A Minibinder on the Acidic Site of an Archaeal Nucleotidyltransferase

The most distinctive residue of this site is an aspartate in a loop of the target, an archaeal nucleotidyltransferase. With a second aspartate and a glutamate on neighbouring strands, it forms a cluster of negative charge. The binder is a 93-residue helical minibinder. Every structure and every binding effect described here is computed; none is measured.

Target sequence: MNEVIDVLKEYSKAASSKLGKFTGILYGSMARGDYNIWSDIDFLVISDKLPENPLKRLEFLYSLTDTPIEVKGYTKNEFLKMIEKRNPLALDALVEGKVIVDDGFWQIAKNKFEEIKKKYELVKENKSWISLSMRRSFLKGQEKLPFTS
Starting binder sequence: MKYDEVFDRMEEIVDRLFERASKAGDEVSPLRIALFREIVRVAREQMKERGYSEDEALQLFSIAFKVYRRVRRSPEPVPIEEVVEEVLNEVFG

Here is the predicted structure of the unmutated complex.
């Protein structure tokens, strides 16, 4: 674990020369404490200074390391939209993620997550996120629809 | 062809990663990156044959990492091509 954190802090220092302050989150199996330091590093970079072009963004993110880190980068607005759409990567990062660096955005993301979690009554079952409120609404809709058809 | 350009750029990223890892003096990192690079090449070939969109092509690294983790965790040598096919079917259906 300490070696992984050190690697990600070095990555973040390199990234900060272009991004300035940003939000960097370790997530996935390594954040859960599942083990294996070199094969399971999942890192999330959130910054409005990321290149808009997706390929240039990947080139930037992967230029900063000499080890196989799976890194994904989003702008702040992109990440908030992922939360609104209940994207599993975003939800997992917010529940299990370990903060490596933060520019203050992570609290905004957590607040949005709590809003969305409450709105949809989100729970994680069998490695999947489900909405208890949507499940109930679906079941009620089925009871109403077949009455007259 | 735009799909070939996207894939070429992604393979260049992996080649530069391999070069940096080789210079770092860590004996394990180059071997891990060499396996990842081979997986990327196989996945690119299968994704190209399937005719995925540019947005789907940008998932090449995510696909490659899923394959990489599965291959590493197997107690037996597995054909990379078969694992790539399985992962593509699971992700894109």

The loop aspartate is Asp40, and its partners are Asp42 and Glu70. In the starting model, the binder's Arg69 forms salt bridges with all three, and its Arg73 pairs with Asp40. Elsewhere, the binder's first helix runs along target residues Leu55 to Asp66, where Arg9 pairs with Glu59 and Arg20 hydrogen-bonds to the backbone of Tyr62 and Thr65. Binder residues Phe61 and Phe65 cover Tyr62, and Phe65 continues onto Pro68 and Ile69. Each step below is compared with the running best, which at first is this starting design.

Step 1. In the Ile13Val, Arg32Lys variant, the predicted interaction with the target is weakened, and the running best stays as it is. Ile13, on the binder's first helix, lies against target residues Leu58, Glu59 and Tyr62; Arg32, on the second, only grazes Trp38. The variant has no dependable modelled placement, so its new contacts cannot be read. Both changes are mild, and the old contacts do not explain the loss or assign it to either one.

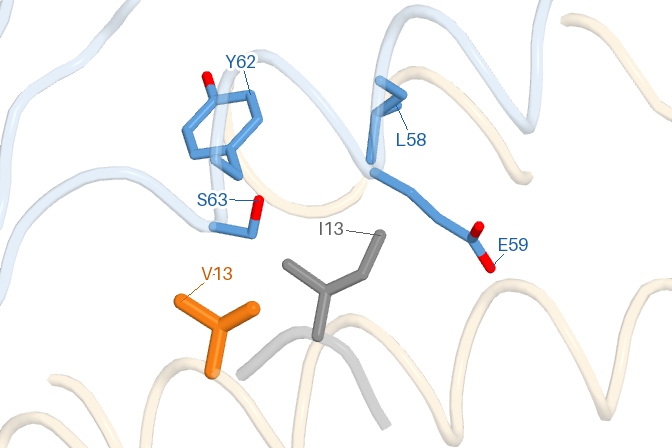
Ile13Val near target residues Leu58, Glu59, Tyr62 and Ser63, with the old side chain gray, the new one orange and the target's residues blue. Each close-up shows one of several predicted models, with close polar atoms joined by dashes; a bond that most other predictions lack is treated as absent in the text.

Step 2. Predicted binding verdict, Ile13Tyr with Phe65Asn in the binder: much worsened. The running best is unchanged. Phe65, on the third helix, covers the target's Tyr62, Pro68, Ile69 and Glu70 before the change; afterwards the model gives no reliable pose. Asparagine is small and polar, so it probably cannot replace the phenylalanine ring on this largely apolar patch. Ile13Tyr may share the blame.

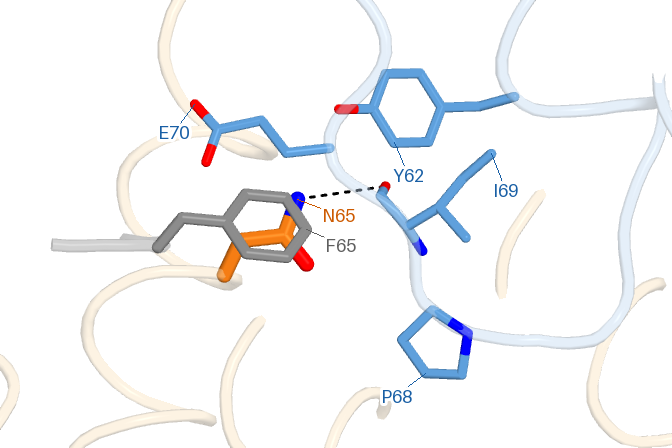
Phe65Asn near target residues Tyr62, Pro68, Ile69 and Glu70.

Step 3. Probably, Leu17Met and Ala24Arg together leave the binder binding the target far more tightly, by prediction, and the pair becomes the running best. Both sit on the first helix. Residue 17 moves from Thr65 and Asp66 to Tyr62, while residue 24, which as alanine hardly reaches Asp66, now lies against it and forms a salt bridge. The new positive charge facing Asp66 is a likely contributor, though the two changes are not separated.

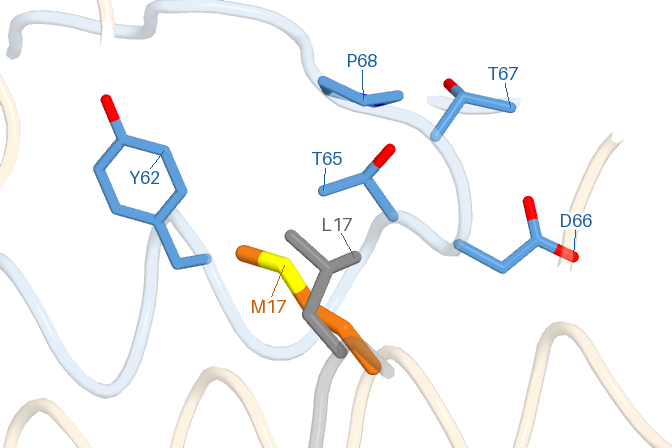
Leu17Met near target residues Tyr62, Thr65, Asp66, Thr67 and Pro68.

Step 4. For this binder, Arg69Ser with Arg73Ile is predicted to hinder binding, and the running best is kept. Before the change, Arg69 bridges Asp40, Asp42 and Glu70 and hydrogen-bonds to the backbone of Ser39, while Arg73 pairs with Asp40 and touches Tyr35. Afterwards, Ser69 has only a faint contact with Asp40, and Ile73 one with Asn36. The loss of two positive charges opposite an acidic cluster probably accounts for much of the cost.

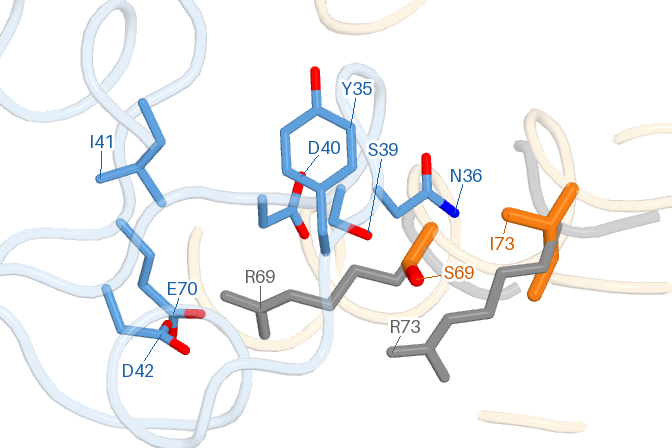
Arg69Ser and Arg73Ile near target residues Tyr35, Asn36, Ser39, Asp40, Ile41, Asp42 and Glu70.

Step 5. In the Met10Leu, Ile33Ser variant, the predicted interaction with the target is strengthened, and this becomes the running best. Leu10, on the first helix, makes fuller contact with Leu55 and Leu58 than methionine did. On the second helix, Ile33 gives up its contacts with Asp66, Thr67 and Pro68, and Ser33 instead hydrogen-bonds to the backbone of Asp66. Nearby, Arg20 and Ala21 now touch Asp66, and Met17 shifts from Tyr62 to Pro68. A small polar side chain may suit this loop better than isoleucine, but the gain belongs to the pair.

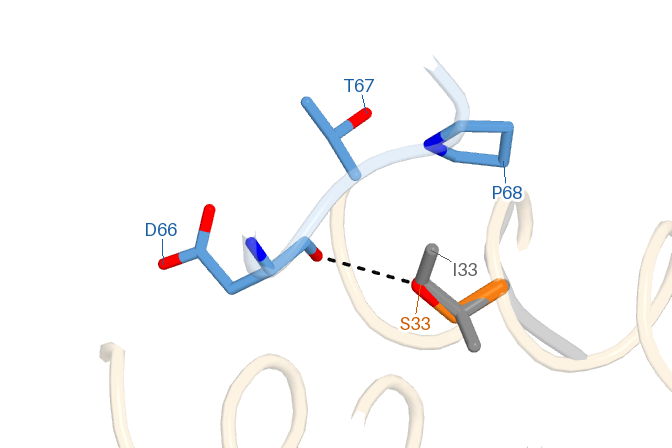
Ile33Ser near target residues Asp66, Thr67 and Pro68.

Step 6. Predicted binding verdict, Ile13Arg with Arg20Tyr in the binder: much worsened. The running best stands. Arg20, in the middle of the first helix, hydrogen-bonds to the backbone of Tyr62, Ser63 and Thr65 and lies against Ser63 and Asp66. No trustworthy pose emerges for the variant. Tyrosine lacks arginine's positive charge and has fewer hydrogen-bonding groups, so it is probably a poor substitute here; what Ile13Arg adds is unknown.

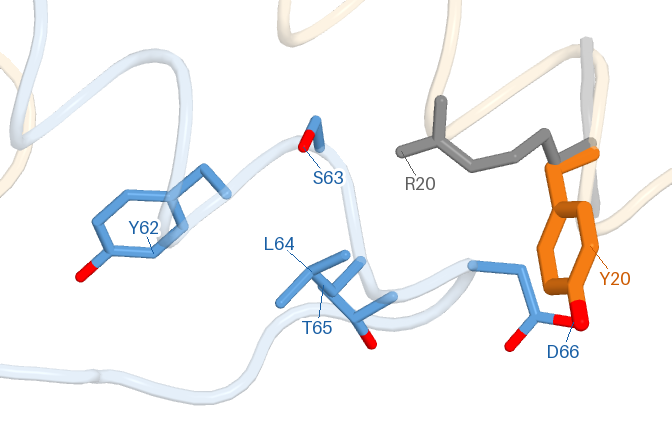
Arg20Tyr, laid onto the earlier design's pose, near target residues Tyr62, Ser63, Leu64, Thr65 and Asp66.

Step 7. Probably, Arg9Tyr and Tyr68Trp together leave the binder binding the target far less tightly, by prediction, so the running best does not change. Near the start of the first helix, Arg9 touches Leu55 and forms a salt bridge with Glu59. Tyr9 still meets both residues and gains hydrogen bonds with Lys56 and Glu59, but the salt bridge is gone. On the third helix, residue 68 rests on Pro68 of the target either way. The lost charge pairing at Glu59 is a plausible cause, though the changes are not tested apart.

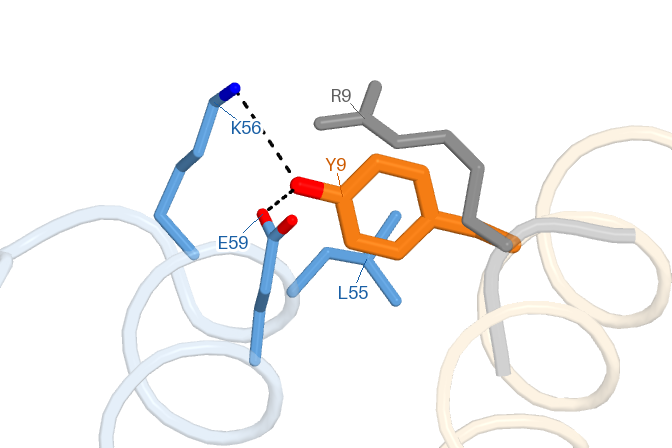
Arg9Tyr near target residues Leu55, Lys56 and Glu59.

Step 8. For this binder, Phe36Tyr is predicted to hinder binding, and the running best remains. Residue 36, on the second helix, contacts the target's Pro68 before and after. Around it, Phe65 loses Tyr62 and Arg69 loses its salt bridge with Glu70, while Ser62 gains a hydrogen bond with Glu70. The added hydroxyl may make the ring too polar for its place against proline.

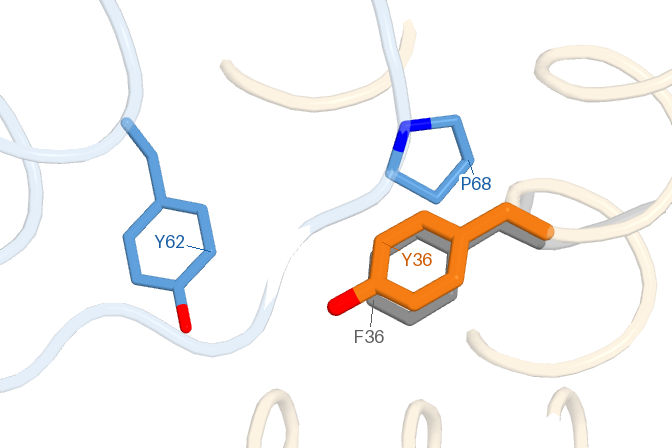
Phe36Tyr near target residues Tyr62 and Pro68.

Step 9. In the Asp55Glu, Val91His variant, the predicted interaction with the target is preserved, at about the same level, and the running best is retained. Residue 55, on the third helix, and residue 91, on the fourth, have no steady contact with the target in either version. Ser62 gains a hydrogen bond with Lys72, with no clear effect. Positions this far from the interface probably have little direct influence on it.

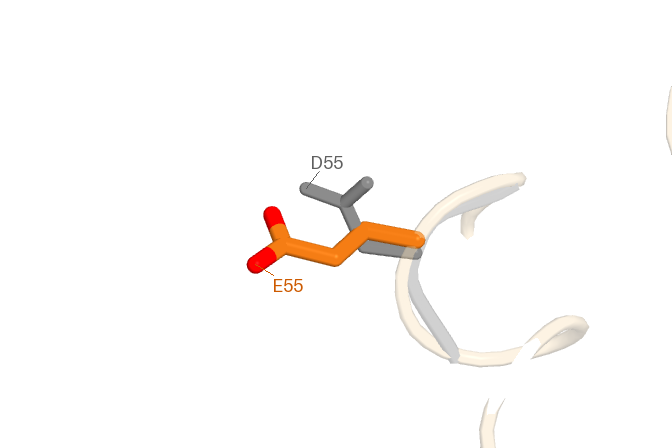
Asp55Glu, with no target residue close enough to be drawn.

Step 10. Predicted binding verdict, Leu10Asn with Arg69Lys in the binder: much worsened. The running best holds. Leu10 lies against Leu55 and Leu58, and Arg69 bridges Asp40, Asp42 and Glu70; the variant's own contacts cannot be modelled with confidence. Lysine keeps the positive charge, whereas asparagine sets a polar group against two leucines, which probably costs binding. The pair leaves the shares open.

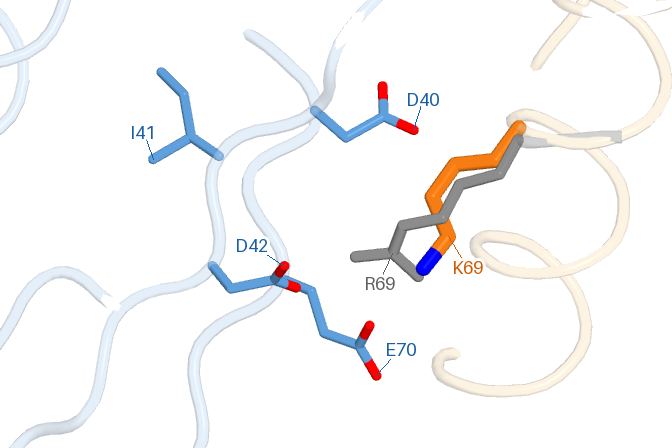
Arg69Lys, laid onto the earlier design's pose, near target residues Asp40, Ile41, Asp42 and Glu70.

Step 11. Probably, Leu10Asn and Arg32Thr together leave the binder binding the target far less tightly, by prediction. The running best is not replaced. Leu10 again gives up its place against Leu55 and Leu58, and Arg32, on the second helix, its contact with Pro68. No firm pose shows what follows. Polar asparagine facing leucines is again a likely problem, but the change at residue 32 may matter as much.

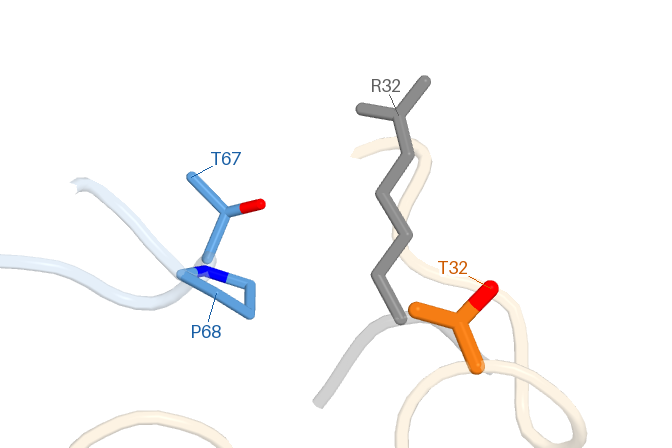
Arg32Thr, laid onto the earlier design's pose, near target residues Thr67 and Pro68.

Step 12. For this binder, Val6Ile with Arg20Ser is predicted to hinder binding severely, and the running best carries on. Val6, early in the first helix, touches Leu55; Arg20 holds the backbone of Tyr62, Ser63 and Thr65. The variant's placement is too uncertain to read. Isoleucine resembles valine, but serine is short and uncharged, so it probably cannot do the work of Arg20.

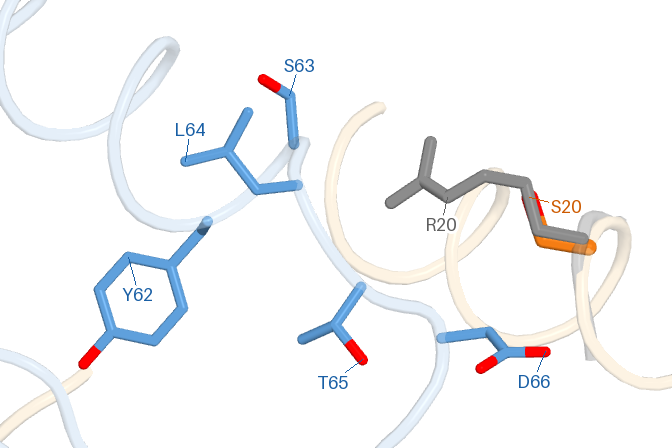
Arg20Ser near target residues Tyr62, Ser63, Leu64, Thr65 and Asp66.

Step 13. In the Phe61Leu variant, the predicted interaction with the target is weakened, and the running best is unaltered. Residue 61, on the third helix, touches Tyr62 in both versions. Other contacts are traded: Ile13 gains Leu58 and Met17 gains Tyr62, while Leu10 loses Leu58, Arg32 loses Pro68 and Arg20 loses its hydrogen bond to the backbone of Ser63. Leucine has no aromatic ring to set against the target's tyrosine, which may be the reason.

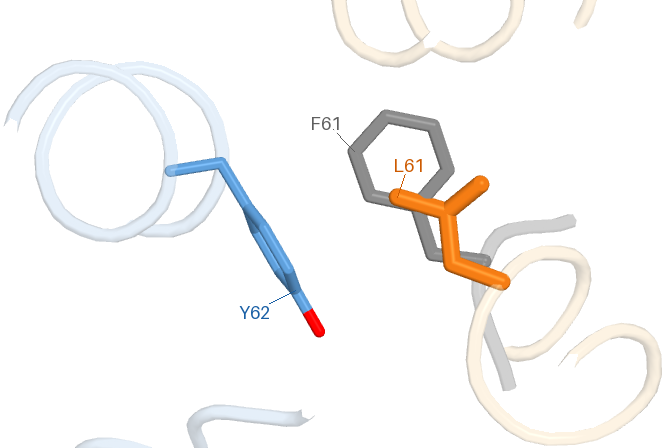
Phe61Leu near target residue Tyr62.

Step 14. Predicted binding verdict, Ser62Leu in the binder: worsened. The running best persists. Ser62, on the third helix, lies at the edge of Glu70 and Lys72; Leu62 has only a slight contact with Glu70, and Arg32 loses Pro68. An apolar side chain probably suits these two charged residues less well than serine.

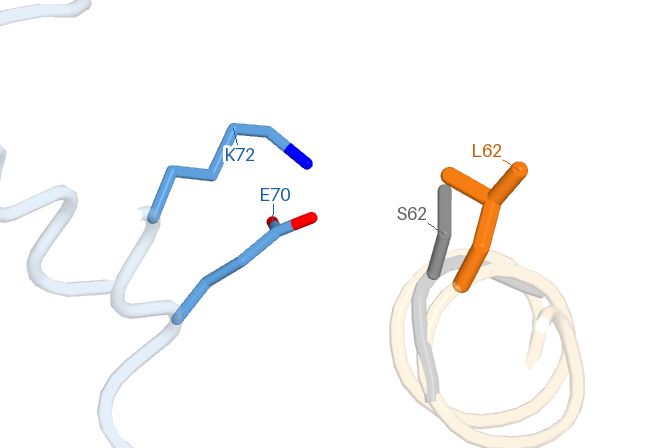
Ser62Leu near target residues Glu70 and Lys72.

Step 15. Probably, Arg32His leaves the binder binding the target far less tightly, by prediction, and the running best is not displaced. Residue 32 still touches Pro68, so its own contacts do not explain so large a drop. Arg20, however, loses its hydrogen bonds to the backbone of Tyr62 and Ser63, which may be part of the cost.

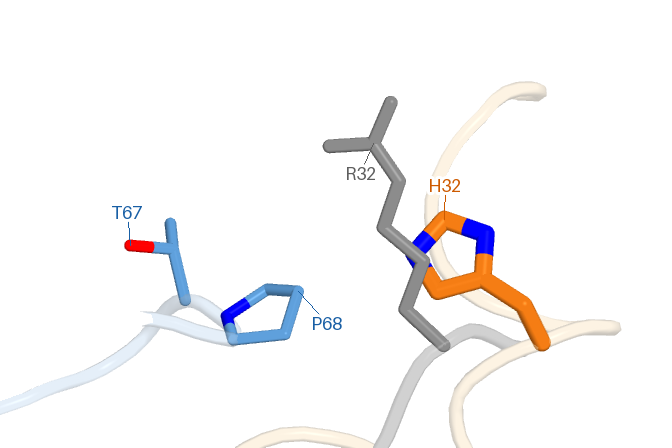
Arg32His near target residues Thr67 and Pro68.

Step 16. For this binder, Ile13Val is predicted to help binding, and it becomes the running best. Val13 keeps the contacts with Glu59 and Tyr62, and Arg9 now also lies against Glu59 more closely. The slightly smaller side chain may give its neighbours room to settle. In step 1 the same change came with Arg32Lys, on an earlier background, so the two results do not conflict.

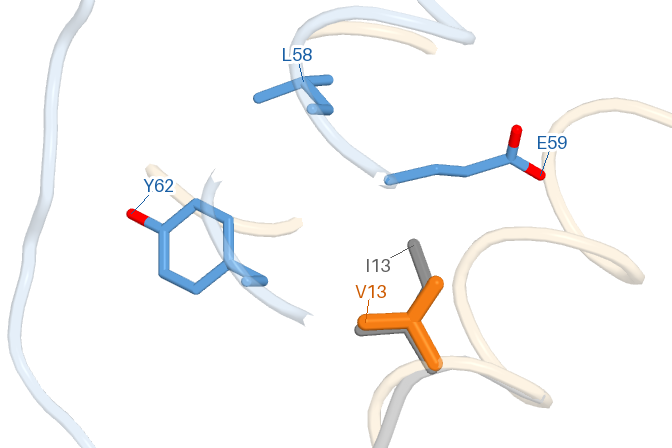
Ile13Val near target residues Leu58, Glu59 and Tyr62.

The overall best is therefore the design from step 16. It carries Met10Leu, Ile13Val, Leu17Met, Ala24Arg and Ile33Ser, and is predicted to bind far better than the starting design.

Final binder sequence: MKYDEVFDRLEEVVDRMFERASKRGDEVSPLRSALFREIVRVAREQMKERGYSEDEALQLFSIAFKVYRRVRRSPEPVPIEEVVEEVLNEVFG

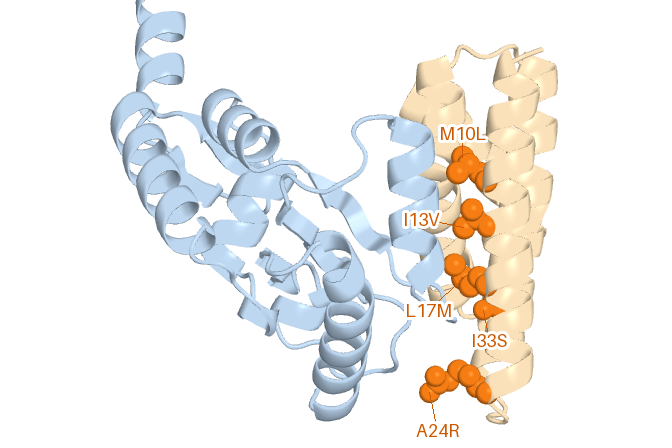
The whole final complex, with the target pale blue, the binder pale orange and the side chains that differ from the start shown as orange spheres.

What this target wants, as far as the predictions go, is positive charge placed against its acids. They favor arginine at binder positions 69 and 73 for Asp40, Asp42 and Glu70, at 9 for Glu59, and at 24 for Asp66, although each of these was tested only alongside another change. Arginine is also favored at 20, where it holds the backbone around Tyr62 to Thr65; tyrosine and serine both fare badly there, each in a pair. At 32 arginine is favored too: histidine alone is costly, for reasons the contacts only partly show.

Between the charges, the target wants apolar and aromatic cover. Phenylalanine is favored at 36 and 61 by single changes, and at 65 by a paired one. Leucine suits position 10, facing Leu55 and Leu58, and asparagine there is best avoided, since both pairs containing it do poorly. Position 13 favors compact valine, while tyrosine and arginine fail there in pairs. Small polar serine is favored at 62, and probably at 33, beside the backbone of Asp66. Positions 55 and 91 lie off the interface, and changes there are expected to matter little.